# Substitutions in a minibinder against a DUF4760 protein

The target is a DUF4760 domain-containing protein from a PVC group bacterium, and the sequence used may be a single domain of it. The binding site is almost entirely helical and mixes charged, polar and hydrophobic side chains.

Target sequence: MTFWMFFLAIATYLTNTWFKRKEAKIQNVIRFSEFHRKIFSADSFPILNYEDLDNGTYVRDFSDKEMEKKFFNFLGDCEHISFLKEASGITHEMNAYMMGWFCQKILPHLTEDERKTFFWSKAVKYIEETSEKSFNLSEKS

The starting design is an 80-residue minibinder that meets the site with two helices and the loop between them.

Starting sequence: MLSPDQIDEVAARLRAVTDELFDRPGPAAFLHDEAPPVEPNEDPIVEELRAKAAWFRQNQPDLLPDSDPARDFLEAVDAL

Structure prediction before any mutation:
Amino acid sequence: MTFWMFFLAIATYLTNTWFKRKEAKIQNVIRFSEFHRKIFSADSFPILNYEDLDNGTYVRDFSDKEMEKKFFNFLGDCEHISFLKEASGITHEMNAYMMGWFCQKILPHLTEDERKTFFWSKAVKYIEETSEKSFNLSEKS
Amino acid sequence: MLSPDQIDEVAARLRAVTDELFDRPGPAAFLHDEAPPVEPNEDPIVEELRAKAAWFRQNQPDLLPDSDPARDFLEAVDAL
Repeated sequence: MTFWMFFLAIATYLTNTWFKRKEAKIQNVIRFSEFHRKIFSADSFPILNYEDLDNGTYVRDFSDKEMEKKFFNFLGDCEHISFLKEASGITHEMNAYMMGWFCQKILPHLTEDERKTFFWSKAVKYIEETSEKSFNLSEKS
Repeated sequence: MLSPDQIDEVAARLRAVTDELFDRPGPAAFLHDEAPPVEPNEDPIVEELRAKAAWFRQNQPDLLPDSDPARDFLEAVDAL
């Protein structure tokens, strides 16, 4: 009787813990997908001009405060999504499928100072790793 | 393991710091390429956030003197 009561309590705890962990991962995947949708849609997190990035005509004007604010917001977005990626069940392959194009297009526009400072180190690492993975996926096809 | 709400809250605090840094001279004047040493944590997100907080404690008087957003971020990390 006591053994069965103890075993049942442990099994109940493990089952509830497993469900809570699974739900948290699902919520992080949903937030990752929502964040990706924001990057591609209208302006609650304005990103740099998509057409100029796509056409290869993007020029980063460091004297343009509005453009620089959008660039820093994109770096913050990359840091945010890198935490969501680490906390979720999203594979590096799925992450690269969803974010790879942006990371590839933004990577050449990072300054040497941005690449060296610890403040942006998480965002820069994310951009570099995601760009590399996306390139490698496109070569396998 | 951090919840989605905890991640979003800390990211919002970091965004507020980023907004304040936007109006200042670039961080290059205060570059440290190495993360300060922090205690290992089972959750690598917590470990990274604590490293960023330690970096701010080391640099904040020069980067963001008397900054409410920086203080709010540091307090949020301490609560983890």

Helix 1 runs along the target's R31, H80, D77 and F72. The loop lies near the target's K116 and F118, and helix 2 faces the target's E79, F83, F118 and F119. Each round makes one substitution in the best design so far, initially the starting design. All structures and binding effects described here are computed, and none has been measured.

Round 1. L21V shortens a helix 1 leucine that packs on the target's F119. The variant scores level with the starting design and is not kept. Valine still reaches F119, so a smaller hydrophobic side chain appears sufficient here.

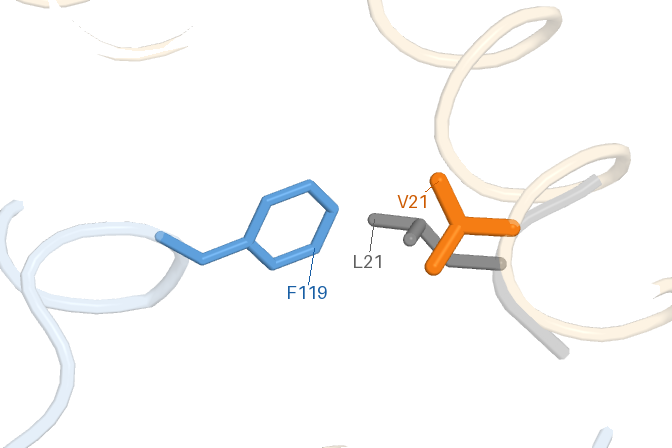
L21V beside the target's F119, with the old side chain in gray, the new one in orange and target residues in blue. In every panel, a dashed line is a polar contact in that particular model; only those that persist from model to model count as bonds in the text.

Round 2. D19N removes the charge from a helix 1 aspartate that only grazes the target's K69 and N73. Predicted binding is essentially unchanged, and D19 stays. The asparagine is just as loosely associated with both residues, which suggests that the charge contributes little in this pose.

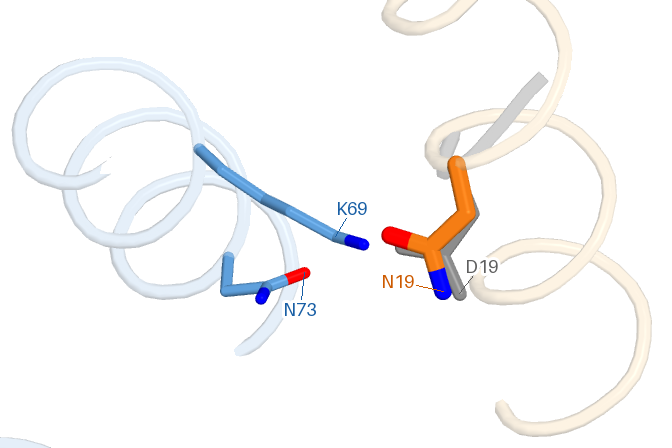
D19N with the target's K69 and N73.

Round 3. L49V trims a helix 2 leucine that rests against the target's F83. The model finds the variant about as likely to bind as the starting design, which is retained. Valine preserves the F83 contact, probably because it offers the ring a similar nonpolar surface. The binder's loop picks up contacts with the target's K116 and T117, while the binder's E48 moves near the like-charged E79 of the target.

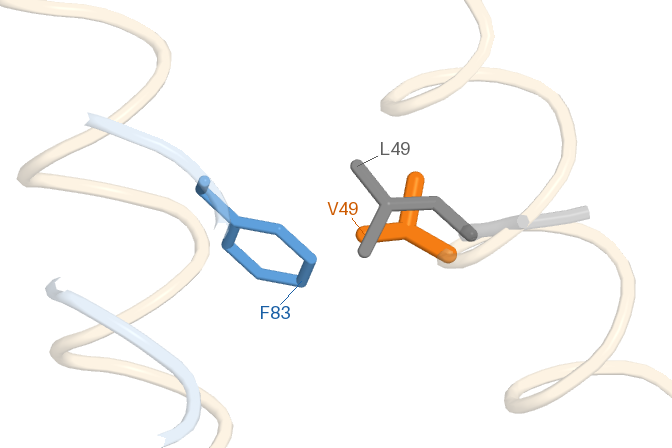
L49V next to the target's F83.

Round 4. I45F places an aromatic ring in helix 2, where isoleucine touches the target's F83, E86 and A87. There is no clear predicted gain or loss, and the substitution is dropped. Phenylalanine keeps only the F83 contact, and helix 1 trades some packing near the target's N28 and R31 for packing on K69, N73 and F83. The added bulk seems to be tolerated without being useful.

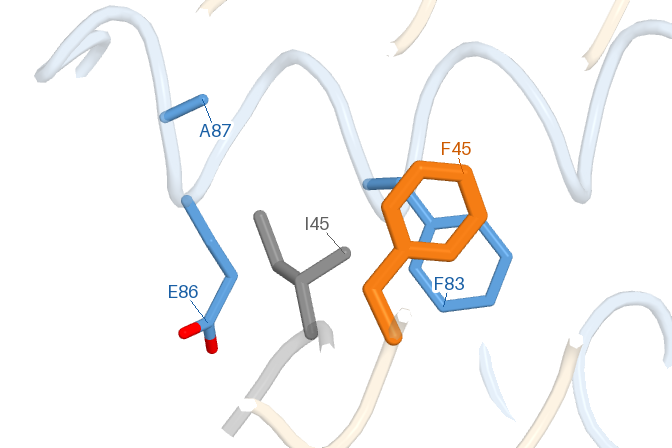
I45F with the target's F83, E86 and A87.

Round 5. L21Y returns to the helix 1 leucine on the target's F119, this time with a large aromatic side chain. It scores about the same as the starting design and is set aside. Tyrosine makes no stable contact with the target, although the backbone of the binder's F30 gains a hydrogen bond to the target's T117. Taken with L21V, this suggests that the interface depends little on position 21.

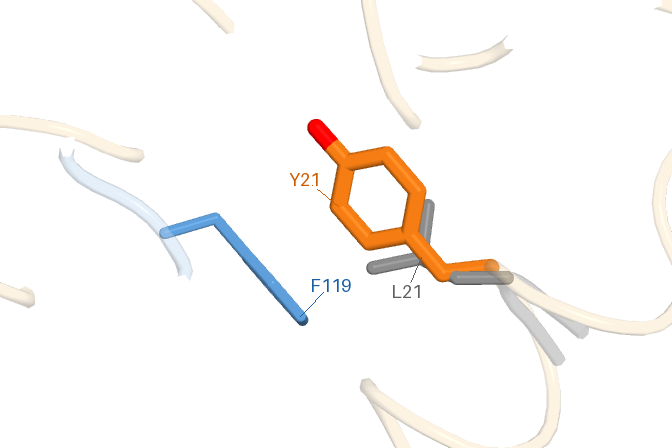
L21Y and the target's F119.

Round 6. K52D reverses the charge of a helix 2 lysine that forms a salt bridge with the target's E79 and a hydrogen bond to the backbone of F119. The result is a large predicted loss, and K52 is retained. The model cannot place the variant on the target with confidence, so no new contacts can be assigned. Aspartate is short, cannot donate the lysine's hydrogen bond and would bring negative charge toward E79, all of which probably contribute.

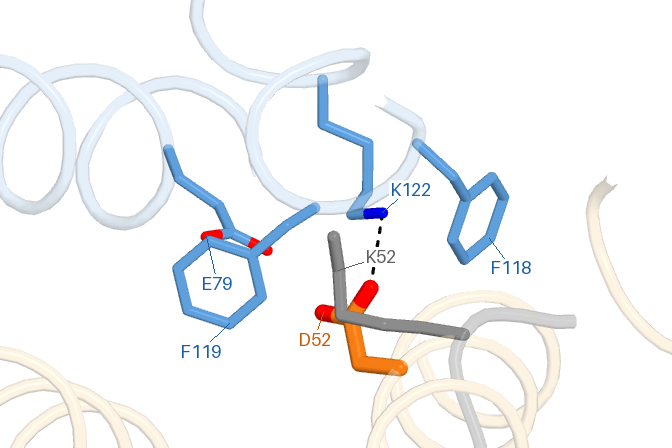
K52D with the target's E79, F118, F119 and K122.

Round 7. W55V replaces a helix 2 tryptophan that lies against the target's F118 and F119. The variant scores on a par with the starting design and is not adopted. Valine holds F118 but no longer reaches F119, and the contacts of helix 1 rearrange somewhat. The full tryptophan ring thus appears dispensable, perhaps because other binder residues also cover F119.

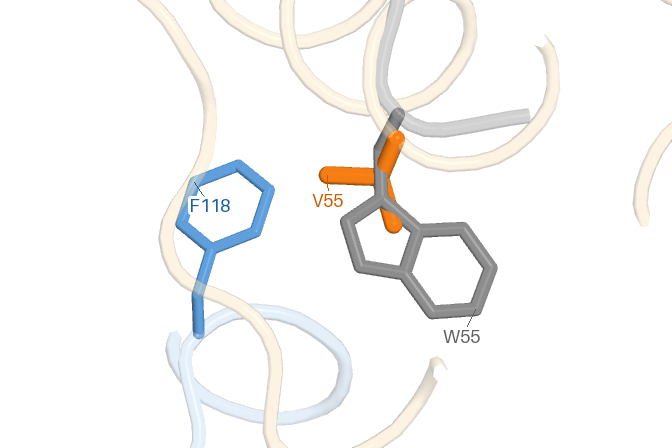
W55V by the target's F118, with the old binder superimposed on the new pose.

Round 8. D8N neutralizes a helix 1 aspartate that packs on the target's R31, forms a salt bridge with it and hydrogen-bonds to H80. The substitution is predicted to strengthen binding, and the variant becomes the best design so far. N8 gives up both polar interactions and packs on R31 and L84 instead. The binder's I7 moves from the target's L84 to F83, A11 also reaches F83, and P4 loses Q27 and N28. A neutral amide may sit more easily than a carboxylate beside this hydrophobic patch, letting the helix settle differently, but the contacts do not establish the cause.

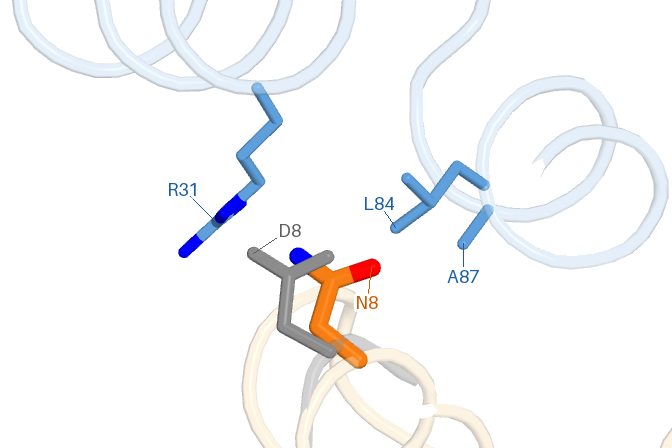
D8N with the target's R31, L84 and A87, the old binder overlaid on the new pose.

Round 9. D33P puts proline in the loop, where aspartate hydrogen-bonds to the target's T117 in the D8N design. The variant scores below that design and is discarded. Proline only brushes K116, T117 and F118, and helix 1 loses the N8 and A11 packing acquired in round 8. The missing hydrogen bond is a likely cause, and proline's restricted backbone may also keep the loop from fitting the target.

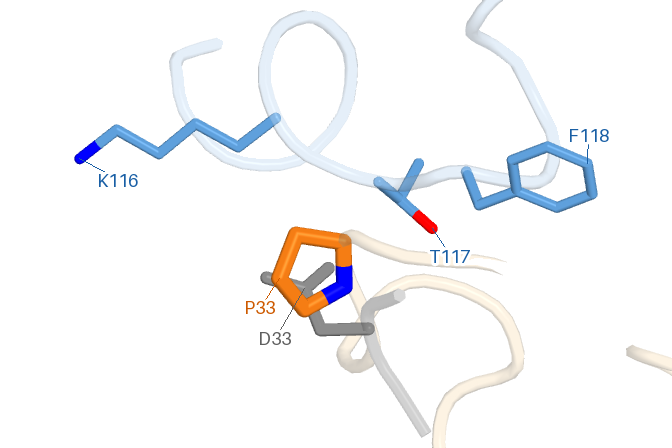
D33P near the target's K116, T117 and F118, with the old binder superimposed on the new pose.

Round 10. H32Y changes a loop histidine that has no persistent contact with the target. The predicted effect is neutral, so H32 remains. Tyrosine makes only glancing contact with T117. Elsewhere, the binder's F22 shifts from the target's F119 and W120 toward E68 and K69, and the binder's D23 loses a salt bridge with K69. The larger ring apparently finds no surface to pack against.

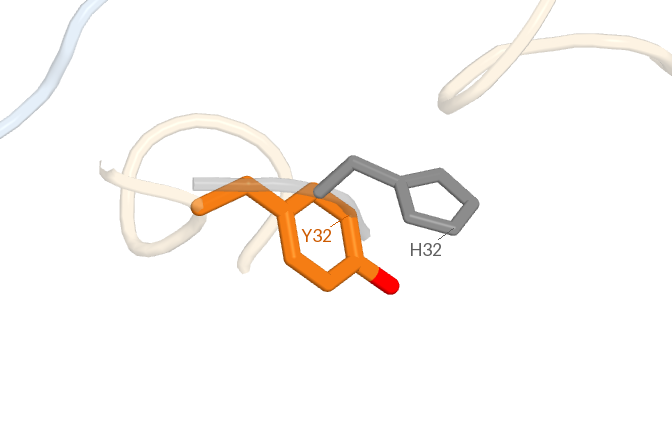
H32Y, with no target residue close enough to be drawn.

Round 11. L49K introduces a positive charge at the helix 2 leucine that packs on the target's F83. By the model, this variant is far less likely to bind, and it is rejected. No reliable bound pose emerges. Since valine is tolerated here, the likely problem is the cost of burying a charge against F83, more than any need for leucine's exact shape.

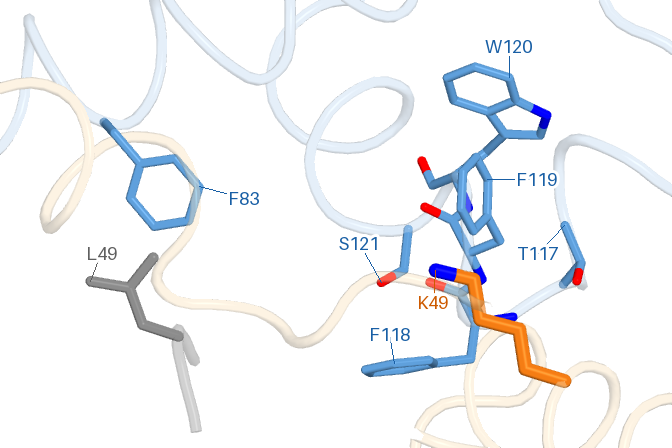
L49K laid onto the earlier design's pose, with the target's F83 and the stretch from T117 to S121.

Round 12. A12E adds an acidic side chain to helix 1, where alanine has only marginal contact with the target's H80. The variant scores level with the best design so far and is not carried forward. Glutamate engages H80 no more than alanine does, which is consistent with a position at the rim of the interface.

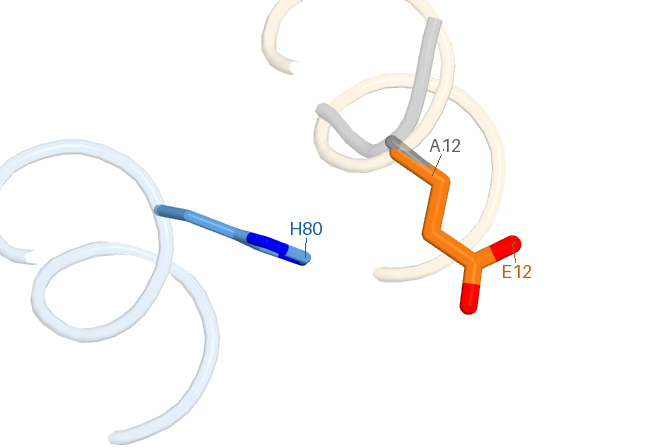
A12E beside the target's H80.

Round 13. E47T replaces a helix 2 glutamate that makes no steady contact with the target. Predicted binding holds steady, and E47 is left in place. Threonine also stays clear of the target, and the binder's K52 adds packing on the target's F119. Position 47 probably faces solvent, where its charge matters little.

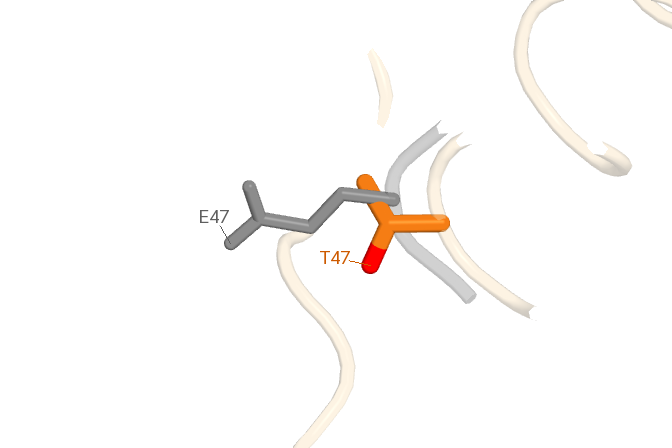
E47T, with no target residue near enough to be shown.

Round 14. R15H alters a helix 1 arginine that forms a salt bridge with the target's D77, hydrogen-bonds to the backbone of N73 and packs on G76, D77 and H80. It also lies near the target's like-charged K38. The variant is about as likely to bind, by the model, and R15 stays. Histidine hydrogen-bonds to D77 and H80 and packs on both, as well as on the target's F35. These contacts, with the end of the close approach to K38, plausibly compensate for the lost salt bridge.

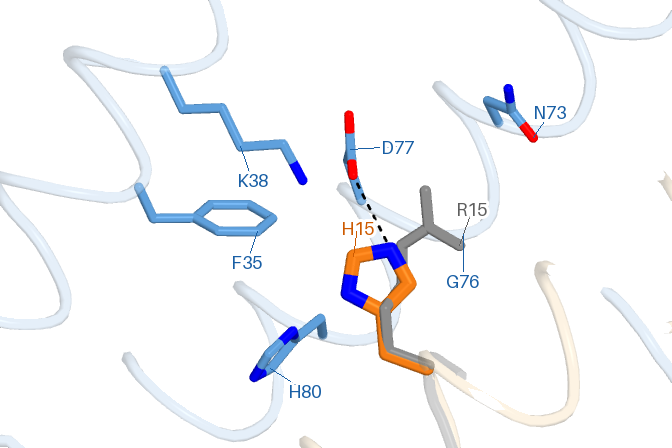
R15H among the target's F35, K38, N73, G76, D77 and H80.

Round 15. E48Q removes the charge from a helix 2 glutamate that packs on the target's K122 and forms a salt bridge with it, while lying close to the acidic E86. The variant scores much like the best design so far and is not kept. Glutamine hydrogen-bonds to K122 and packs on both K122 and F83. Relief of the repulsion from E86 may roughly offset the loss of the salt bridge.

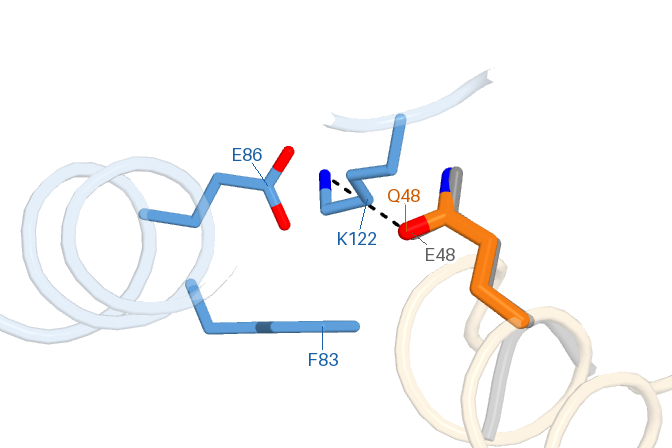
E48Q with the target's F83, E86 and K122.

Round 16. R15Q puts a neutral amide in place of the helix 1 arginine that contacts the target's N73, G76, D77 and H80. It is predicted to weaken binding, so arginine is retained. Glutamine hydrogen-bonds to N73 and packs on G76, but no longer touches D77 or H80. Both arginine and histidine engage that pair, so its loss is the likely reason, whereas a full positive charge does not seem essential.

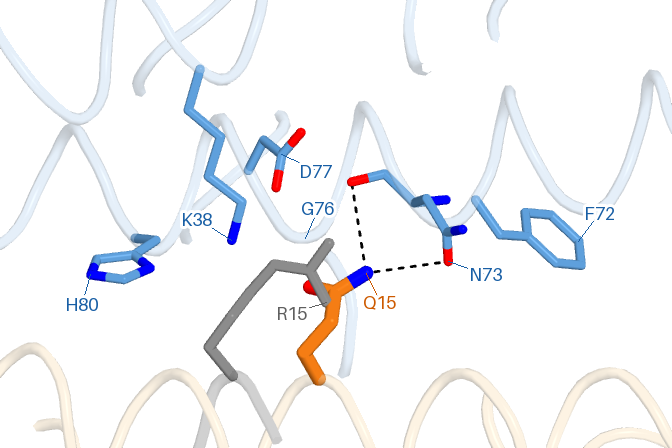
R15Q with the target's K38, F72, N73, G76, D77 and H80.

Round 17. A35F enlarges a loop alanine that packs on the target's F118. The outcome is a predicted loss, and A35 stays. The new phenylalanine touches both T117 and F118, while the binder's N8 exchanges packing on the target's R31 for a hydrogen bond to H80. These contacts do not explain the loss, although a bulky ring might disturb the loop's close fit against F118.

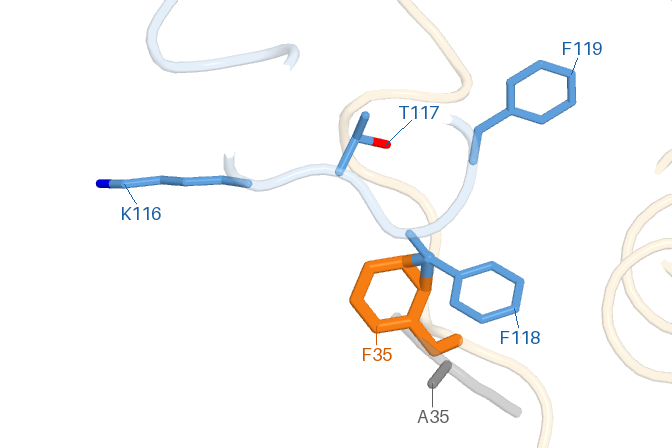
A35F beside the target's K116, T117, F118 and F119.

Round 18. E48R reverses the charge of the helix 2 glutamate that pairs with the target's K122 and lies near E86. The variant scores above the D8N design and replaces it. R48 forms a salt bridge with E79, hydrogen-bonds to S121 and to the backbone of F118 and F119, and packs on F83, F118 and K122. In helix 1, N8 trades its packing on R31 and L84 for a hydrogen bond to H80. Because glutamine brings no gain here, removing the negative charge is probably not enough. The benefit more likely comes from arginine's reach, positive charge and hydrogen-bond donors, which suit E79 and the nearby backbone carbonyls.

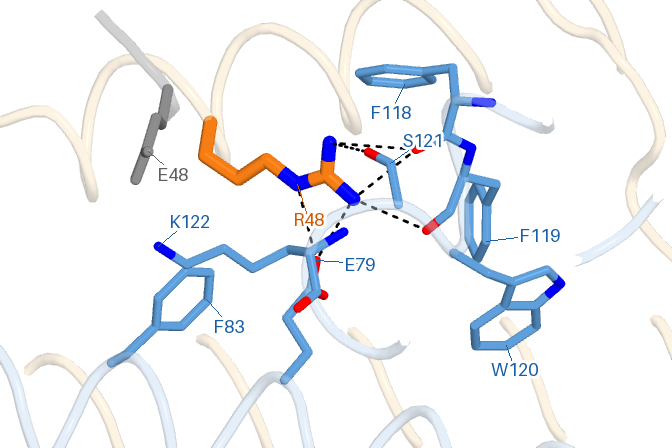
E48R with the target's E79, F83 and the stretch from F118 to K122.

The best design overall carries D8N and E48R. It scores far above the starting design, and its interface is predicted with confidence.

Final sequence: MLSPDQINEVAARLRAVTDELFDRPGPAAFLHDEAPPVEPNEDPIVERLRAKAAWFRQNQPDLLPDSDPARDFLEAVDAL

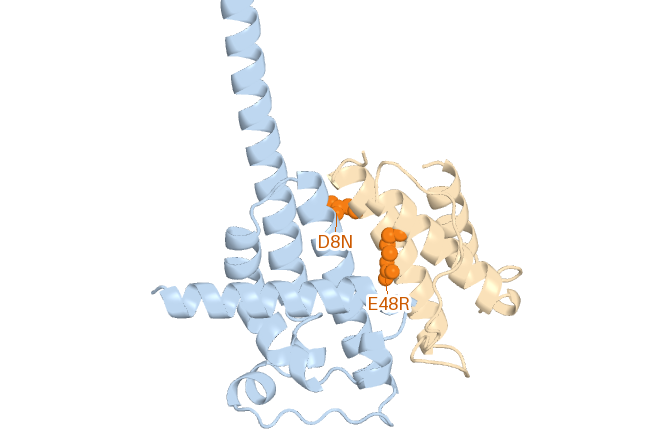
The final complex, with the target in pale blue, the binder in pale orange and the side chains that differ from the start as orange spheres.

For this target, the predictions favor long, positively charged side chains at binder positions 48 and 52, where they pair with the target's E79 and donate hydrogen bonds to the backbone around F119. Beside them, position 49 should offer the target's F83 a nonpolar side chain such as leucine or valine. On helix 1, the model prefers neutral asparagine to aspartate at position 8, and at position 15 it favors arginine or histidine, which can engage the target's D77 and H80.

Hydrophobic binder residues also cover the target's F83, F118 and F119, but the changes of size tried at positions 21, 45 and 55 make little predicted difference. The same holds for the substitutions at peripheral positions 12, 19, 32 and 47. Along the target's T117 and F118, the predictions favor keeping the binder's D33 and the small A35. They argue most strongly against aspartate at 52 and lysine at 49, and also against glutamine at 15, proline at 33 and phenylalanine at 35.